Interviewer: A loop methionine stands out at this site, ringed by binder side chains. The target is a bacterial DNA repair protein, methylated-DNA--[protein]-cysteine S-methyltransferase.

Its sequence: MRKKRISNDNLDKCLTSSISQIREYFTNQRKTFNIKLEMPMPPFYGKVLKEVRNIPYGEVRSYKDIACKVGSPNAYRATATANAKNMIPIIIPCHRVIGKNGDLGGYGGGLKIKKYLLKMEGVI

The starting 64-residue minibinder: MSWKEAAKAILNIAFKKAKEQGLTRVEYRSSDGDLRFKAEKSKDRREYSQKEVLERAKKIIEES

Predicted starting complex, target first:
């Protein structure tokens, strides 16, 4: 009993709150999130994902755009790798980073889900 | 696709990526109300297995 966390019910409360926001996003009631979820990342990846987090709902940026923003304008391949390492999809909107015009690039869950998210947001 | 199906797909992606990066634990920090993906290197009571968190999240989705 004491080995289990005192906050066991608080974990479920946190999950319930987060899932409610996710539901609102998928039902077009929410465009931004207030969810505190962290992941350890190498410093460069952290910089990239911080900029990706700032891409507004319904907008996209290129890998080059993000690379420029983090001060490494020639590092577009490394930027794409960092974006692909994102463990917090939709909250950090890695689906909003694309290649040159019309080229969706990759997505960790496959292009089907990336297209779904972009269509839902009105991008394509 | 229903919101439940989409939400579960997103959760599976998140946890798969965390596992691929060696992050098989989730820490809940009550002071901040935060969750954190972590590597398996500590027996901290505030940590949960990735599988347990995913199962709880999916149950909450289904009951919503």
């Amino acid at each position: 009993m004491r080995k289990k966390r005192i906050s066991n019910d608080n974990l479920d409360k946190c999950l319930t709150s987060s899932i409610s926001q996710i539901r609102e996003y998928f039902t077009n009631q929410r465009k931004t999130f207030n969810i505190k979820l962290e992941m350890p990342m190498p410093p460069f990846y952290g910089k990239v994902l911080k900029e990706v987090r700032n891409i507004p709902y319904g907008e996209v940026r290129s890998y080059k755009d993000i690379a420029c923003k983090v001060g490494s304008p020639n590092a577009y391949r490394a930027t794409a790798t960092a974006n692909a390492k994102n463990m917090i999809p939709i909250i950090i909107p890695c689906h909003r980073v694309i290649g040159k015009n019309g080229d969706l690039g990759g997505y960790g869950g496959g292009l089907k889900i990336k297209k779904y998210l972009l269509k839902m947001e009105g991008v394509i | 696709m229903s919101w439940k199906e989409a939400a579960k797909a997103i959760l599976n992606i998140a946890f798969k990526k965390a596992k691929e990066q060696g992050l098989t634990r989730v820490e809940y920090r009550s002071s901040d109300g935060d969750l954190r993906f972590k590597a398996e290197k500590s027996k901290d009571r505030r940590e949960y297995s990735q599988k347990e968190v995913l199962e709880r999240a999916k149950k909450i989705i289904e009951e919503s």

Designer: Every structure and binding outcome here is computed, not measured. Each candidate mutates the incumbent, the best binder so far. Three-letter residue names belong to the target unless marked as the binder's.

Interviewer: Do arginine 36 to aspartate, arginine 46 to glutamine and arginine 56 to asparagine leave binding intact?

Designer: Arginine 36, on the second strand, forms a salt bridge with Glu38, and arginine 56, on the second helix, with Asp12. Loop position 46 is free. Predicted binding falls sharply. Glutamine reaches Ile6, but the bridges vanish, suggesting these target acids favor positive partners.

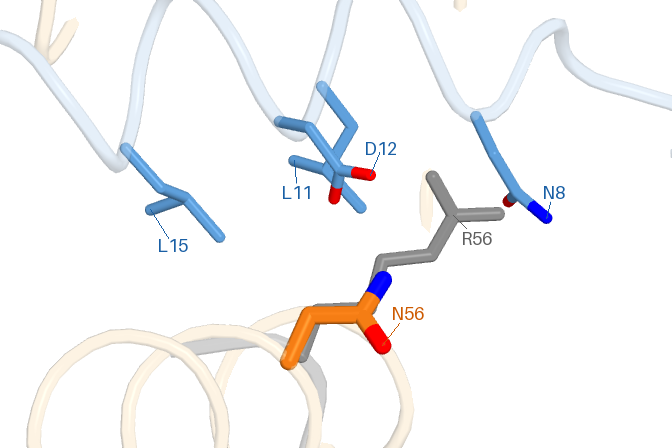
Arginine 56 to asparagine near Leu11 and Asp12, with the old side chain gray, the new orange and target residues blue. The close-ups each come from a single predicted structure, whose polar contacts are dashed; the text counts only contacts that most of the models share.

Interviewer: How do alanine 7 to valine, glutamate 47 to aspartate and isoleucine 61 to tryptophan stack up against the incumbent?

Designer: Alanine 7, on the first helix, grazes Ile22 and Phe26, isoleucine 61 meets Ile19, and 47 has no partner. The candidate is predicted to trail. Tryptophan keeps Ile19, but packing elsewhere on Pro89, Leu37 and Met87 goes, perhaps because added bulk disturbs the fit.

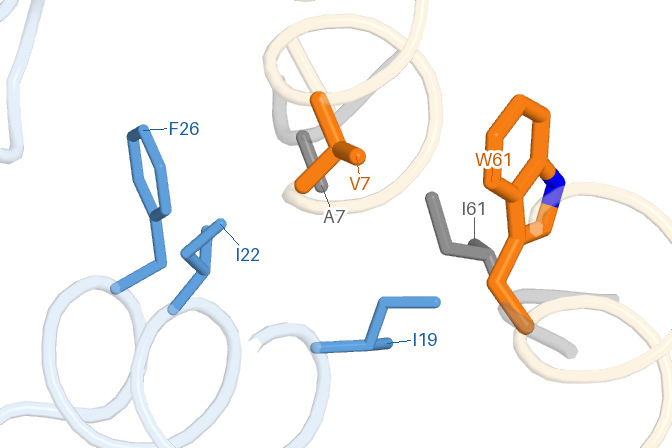
Alanine 7 to valine and isoleucine 61 to tryptophan, near Ile19, Ile22 and Phe26.

Interviewer: Any benefit from glutamine 21 to asparagine, aspartate 32 to threonine and arginine 45 to glutamate?

Designer: Glutamine 21 touches Met87 and hydrogen-bonds to Lys85's backbone. In the loops, 32 brushes Lys36 and 45 is free. Yes, there is a predicted benefit, and all three carry forward. Asparagine keeps only Met87, while threonine gains a backbone hydrogen bond with Lys36 that may secure the neighboring strand pairing.

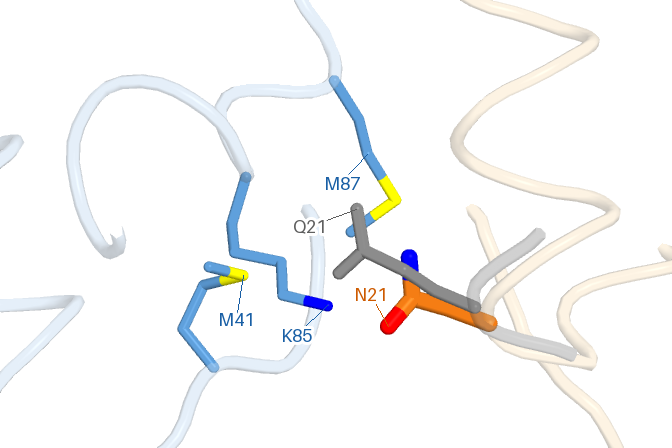
Glutamine 21 to asparagine, near Lys85 and Met87.

Interviewer: Does binding survive lysine 59 to leucine, isoleucine 60 to arginine and glutamate 63 to asparagine?

Designer: Of these second-helix residues, only isoleucine engages, against Leu15, Thr16 and Ile19. Modelled binding is impaired. Arginine bridges to Asp12 and hydrogen-bonds to Thr16, but this largely greasy patch may prefer a branched hydrocarbon.

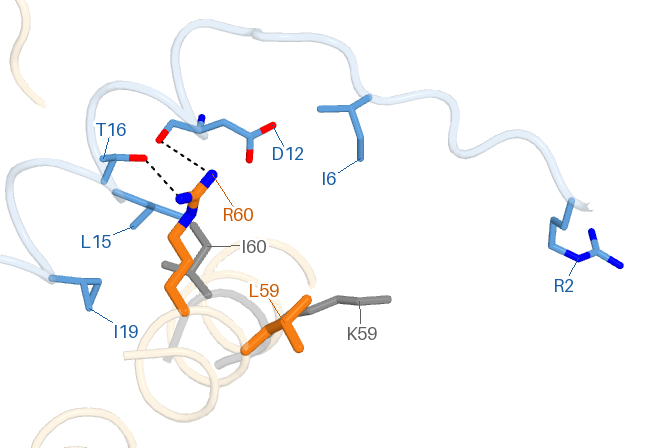
Isoleucine 60 to arginine and lysine 59 to leucine, with Asp12, Leu15 and Ile19.

Interviewer: Where do leucine 23 to aspartate, arginine 36 to valine and tyrosine 48 to leucine place a candidate?

Designer: Loop leucine 23 covers Pro40 and Met87, arginine 36 meets Glu38, and tyrosine 48, on the third strand, meets Leu11. Predictions place it far behind. Valine and leucine keep those partners, but aspartate disengages. Putting charge beside a nonpolar patch is one plausible cost.

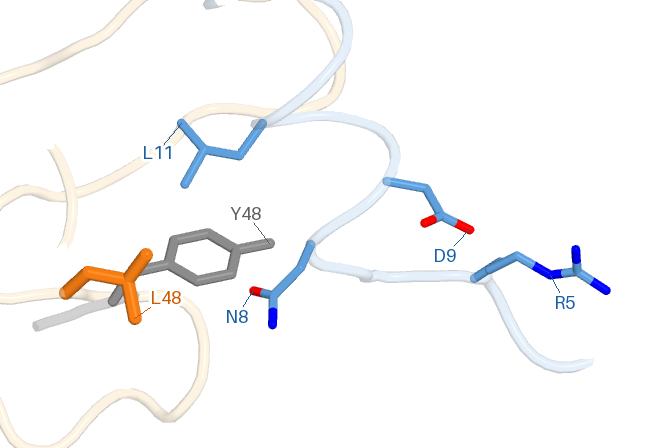
Tyrosine 48 to leucine, near Asn8 and Leu11.

Interviewer: Any gain from isoleucine 10 to phenylalanine, lysine 17 to aspartate and alanine 18 to isoleucine?

Designer: Along the first helix, isoleucine sits among Phe26, Pro89 and Ile90, lysine bonds to the Ala84 and Asn86 backbones, and alanine grazes Met87. None: they are a large predicted liability. Phenylalanine adds Ile113 and Leu117, but aspartate cannot donate lysine's hydrogen bonds, which may outweigh that.

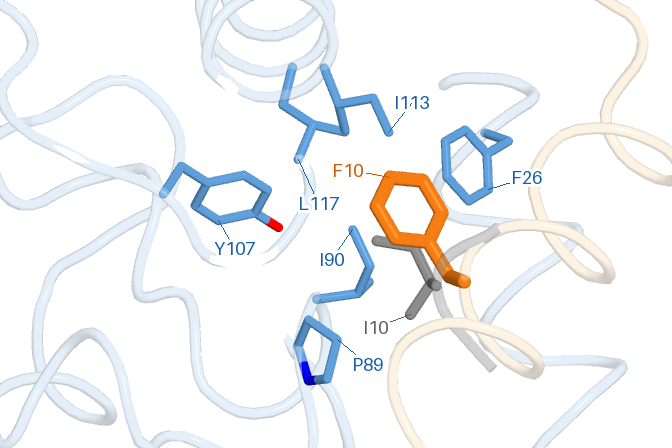
Isoleucine 10 to phenylalanine, among Phe26, Pro89, Ile90 and Ile113.

Interviewer: Do isoleucine 10 to valine, valine 53 to tyrosine and glutamate 63 to phenylalanine preserve binding?

Designer: Isoleucine occupies that same pocket, valine 53 rests on Leu15, and 63 is free. No, computed binding drops steeply. All keep their partners or lack of them, so direct contacts explain little, though tyrosine may be too bulky.

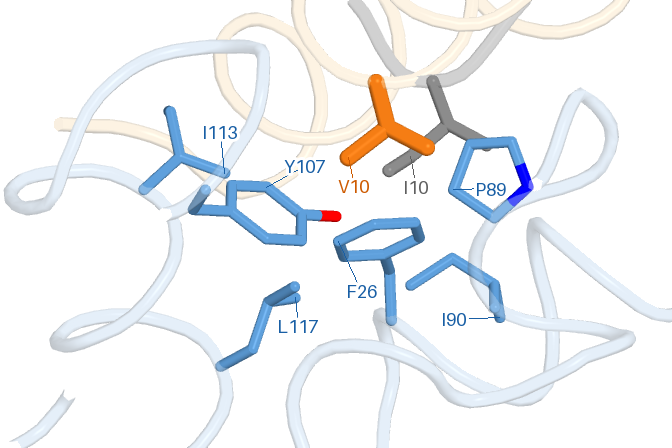
Isoleucine 10 to valine, among Phe26, Pro89 and Ile90.

Interviewer: How do arginine 36 to aspartate, phenylalanine 37 to leucine and valine 53 to methionine compare?

Designer: Arginine lies against Glu38, phenylalanine touches Leu37 and pairs with Glu38's backbone, and valine meets Leu15. They are modelled far behind the incumbent. The binder shifts, both strand positions let go, and methionine meets Leu11. Repulsion between aspartate and Glu38 may contribute.

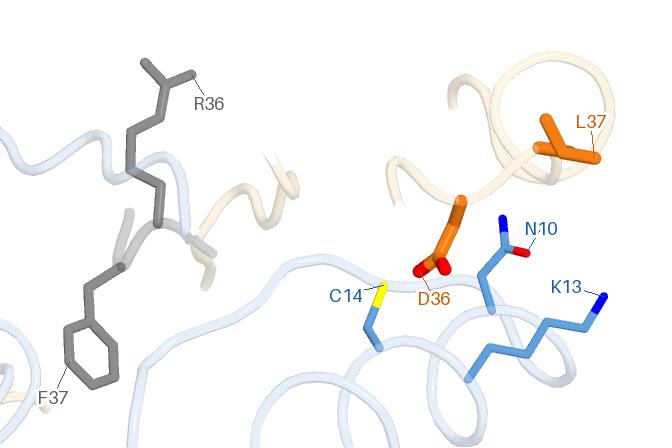
Phenylalanine 37 to leucine and arginine 36 to aspartate, with Asn10, Lys13 and Cys14, the old binder overlaid on the new pose.

Interviewer: Is anything gained by arginine 46 to asparagine and tyrosine 48 to phenylalanine?

Designer: Arginine has no lasting partner, and tyrosine touches Leu11. Yes, predicted binding improves, and both join the incumbent. Asparagine hydrogen-bonds to Ser7, phenylalanine spreads across Ser7, Asn8 and Leu11, and the binder's Glu45 reaches Lys3 and Lys4. A closer fit to the target's amino-terminal stretch probably helps.

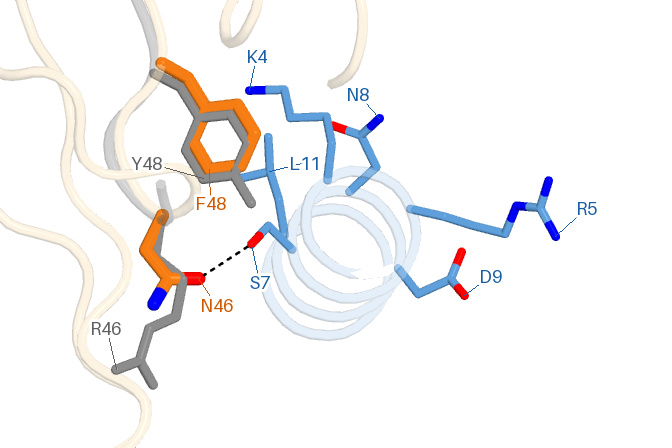
Tyrosine 48 to phenylalanine and arginine 46 to asparagine, near Ser7, Asn8 and Leu11.

Interviewer: Does binding withstand alanine 14 to phenylalanine, phenylalanine 48 to arginine and valine 53 to phenylalanine?

Designer: Alanine touches Pro89, phenylalanine covers Ser7, Asn8 and Leu11, and valine meets Leu11 and Leu15. No, severe impairment is predicted. Arginine abandons that patch and approaches the like-charged Arg5, while position 14 moves onto Met87 and Ile88. Repulsion and crowding could both matter.

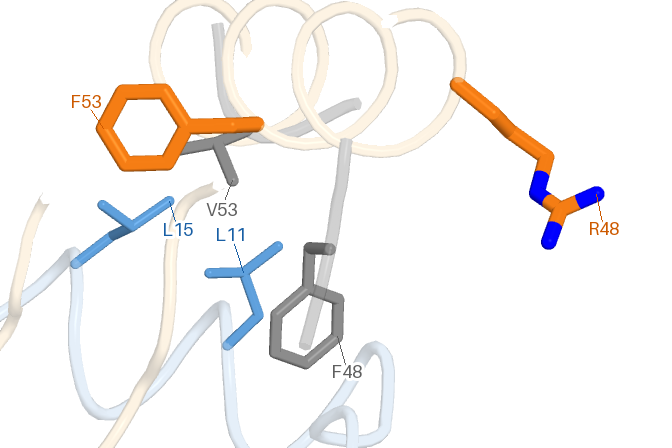
Phenylalanine 48 to arginine and valine 53 to phenylalanine, with Leu11 and Leu15, the old binder overlaid on the new pose.

Interviewer: How do methionine 1 to valine, tryptophan 3 to aspartate and aspartate 34 to histidine stack up?

Designer: Methionine touches Ile113 and Tyr116, tryptophan spans Ile19, Arg23 and Thr27, and aspartate meets Lys36 near the like-charged Glu38. They are roughly level in prediction, so the incumbent stays. Valine detaches, but the new aspartate bridges to Arg23 and histidine bonds to Glu38, possibly offsetting lost packing.

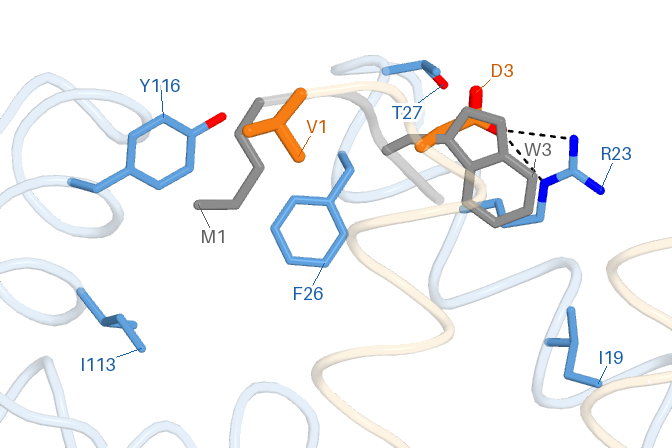
Tryptophan 3 to aspartate and methionine 1 to valine, with Arg23, Thr27 and Tyr116.

Interviewer: Any benefit from alanine 14 to serine, lysine 16 to arginine and aspartate 34 to threonine?

Designer: Alanine meets Pro89, lysine is unengaged, and aspartate still sits by Lys36 and Glu38. Yes, a computed benefit, making this the incumbent. Serine hydrogen-bonds to Met87's backbone and arginine to Gly108's, while threonine lies against Lys36 and Glu38. New bonds and relieved repulsion may share the credit.

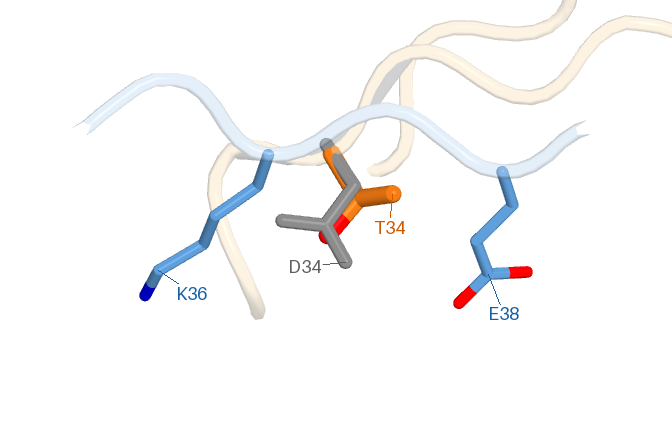
Aspartate 34 to threonine, beside Lys36 and Glu38.

Interviewer: Do isoleucine 10 to valine, alanine 39 to lysine and serine 64 to glutamine leave binding intact?

Designer: Isoleucine contacts Phe26, Pro89 and Ile90, alanine is free, and the terminal serine skims Ile19. Yes, predicted binding is essentially untouched, and the incumbent stays. Valine loses Phe26, and glutamine bonds to Arg23. Valine's tolerance here suggests its earlier companions caused that steep drop.

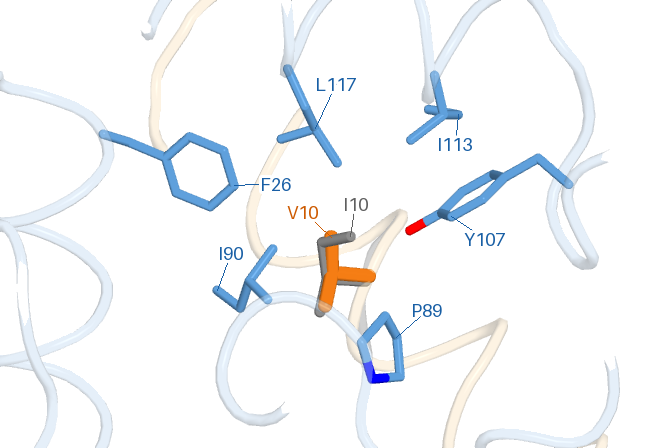
Isoleucine 10 to valine, near Phe26, Pro89 and Ile90.

Interviewer: Where do lysine 17 to methionine, phenylalanine 48 to glutamine and arginine 56 to tyrosine stand?

Designer: Lysine bonds to Ala84 and Asn86, phenylalanine covers Ser7, Asn8 and Leu11, and arginine engages Asn8, Leu11 and Asp12. They stand behind the incumbent, by prediction. Methionine touches the loop without hydrogen bonds, glutamine meets Ile6 and Leu11, and tyrosine trades the Asp12 bridge for a hydrogen bond. Losing either positive charge could hurt.

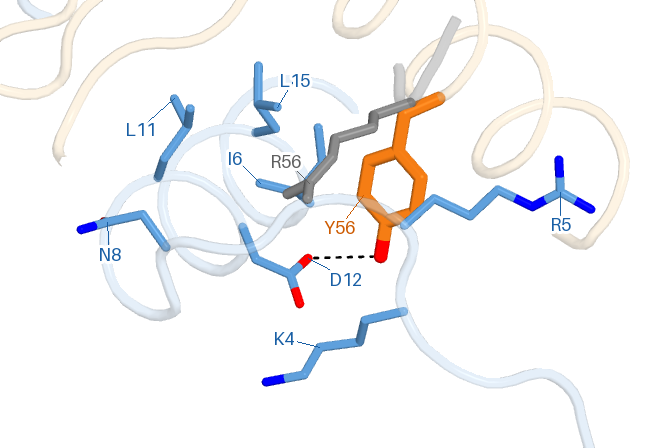
Arginine 56 to tyrosine, near Ile6, Asn8 and Asp12.

Interviewer: Any gain from just alanine 39 to lysine and serine 64 to glutamine?

Designer: Again, alanine is free and serine skims Ile19. No benefit or harm is predicted, and neither is kept. Glutamine's bond to Arg23 returns but apparently adds little. Since the outcome is alike with or without valine 10, that mutation looks roughly neutral.

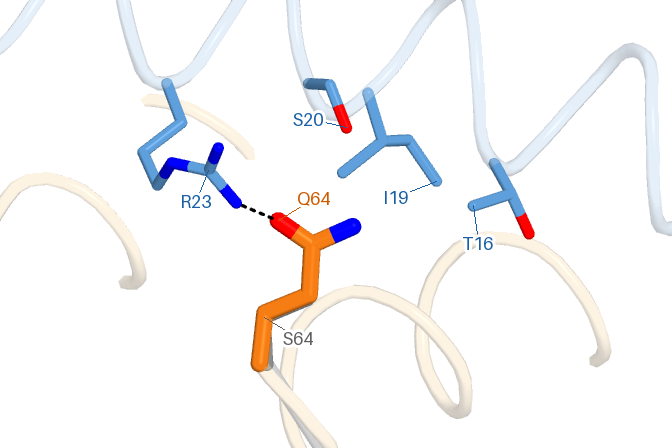
Serine 64 to glutamine, near Ile19 and Arg23.

Interviewer: Does binding hold with isoleucine 13 to methionine and arginine 36 to lysine?

Designer: Isoleucine rests on Pro89 and Gly109, arginine on Glu38. Yes, modelled binding is about the same, and the incumbent remains. Methionine adds Tyr107 and Gly108 without evident reward. Lysine keeps the Glu38 contact and the positive charge, which may be what counts.

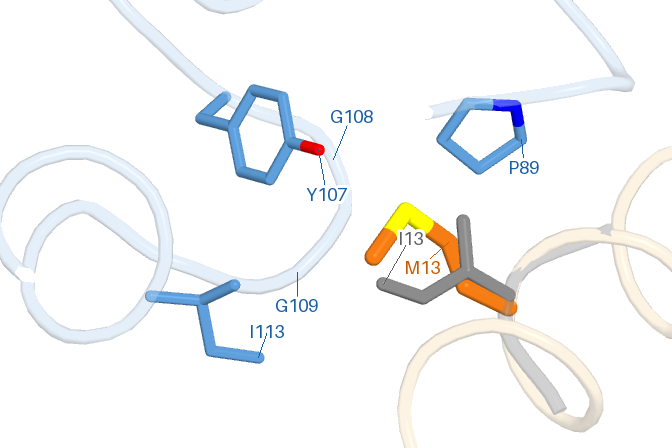
Isoleucine 13 to methionine, near Pro89, Tyr107 and Gly109.

Interviewer: How do alanine 7 to glutamine, arginine 16 to glutamine and tyrosine 28 to asparagine compare?

Designer: Alanine grazes Ile22 and Phe26, arginine bonds to Gly108, and tyrosine, on the first strand, covers Asn10 and Cys14. The candidate falls behind in prediction. Position 7 gains a bond to Ile19's backbone, but 16 disengages and 28 hardly reaches, probably a net loss.

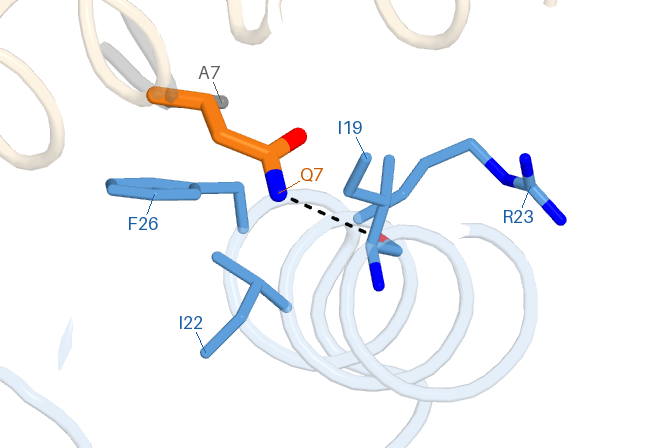
Alanine 7 to glutamine, near Ile19, Ile22 and Phe26.

Interviewer: Any benefit from alanine 6 to glycine and leucine 35 to alanine?

Designer: Alanine touches Phe26. Leucine meets Cys14 and Leu37 while its backbone pairs with Lys36 and Glu38. None: the pair is a predicted liability. Strand pairing survives, but both positions lose packing, which likely matters. Glycine may also loosen the helix.

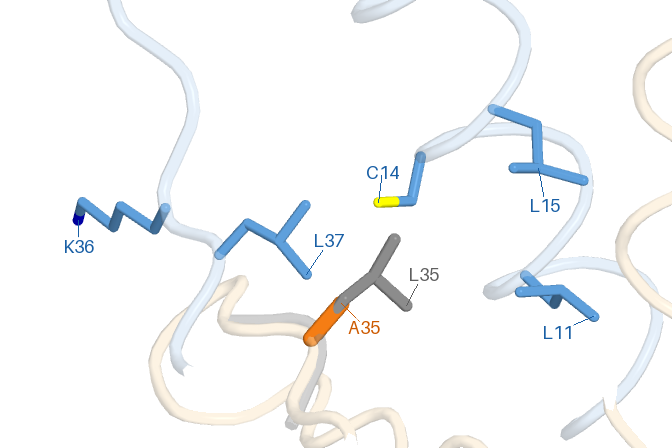
Leucine 35 to alanine, near Cys14, Lys36 and Leu37.

Interviewer: Which design is best overall?

Designer: The incumbent that gains serine 14, arginine 16 and threonine 34, on top of asparagine 21, threonine 32, glutamate 45, asparagine 46 and phenylalanine 48. It is predicted to bind far better than the start, with a confidently modelled interface.

Its sequence: MSWKEAAKAILNISFRKAKENGLTRVEYRSSTGTLRFKAEKSKDENEFSQKEVLERAKKIIEES

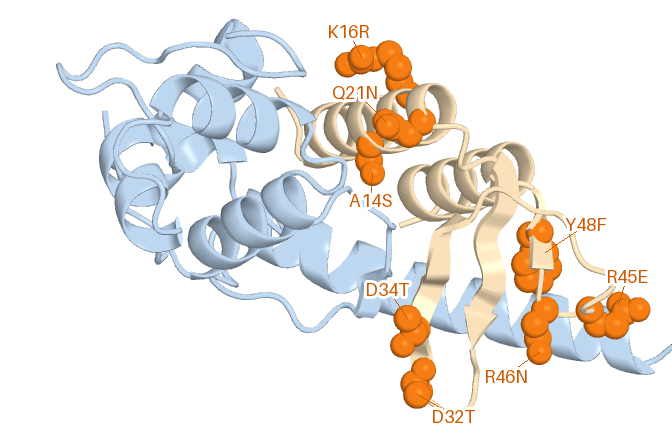
The final complex, with the target pale blue, the binder pale orange and side chains that differ from the start as orange spheres.

Interviewer: What does this target want from a binder?

Designer: Mutations come in groups, so individual preferences are inferred. On the binder's first helix, the predictions favor isoleucine or valine at 10 and a hydrophobic residue at 13 against Pro89, plus serine 14, arginine 16 and lysine 17 to donate hydrogen bonds to the target's backbone. Leucine 23 covers Met87.

Along the strands, they favor tyrosine 28 and leucine 35 over Cys14, backbone pairing through 35 and 37, and an uncharged 34 and positive 36 beside Glu38. Toward the target's amino terminus, they favor asparagine 46, phenylalanine 48, a small valine 53, arginine 56 for Asp12 and a hydrophobic 60.

They disfavor aspartate at 17, 23 or 36, arginine at 48 or 60, bulk at 14 or 53, and trimming 28 or 35. Extra contacts alone do not ensure better predicted binding.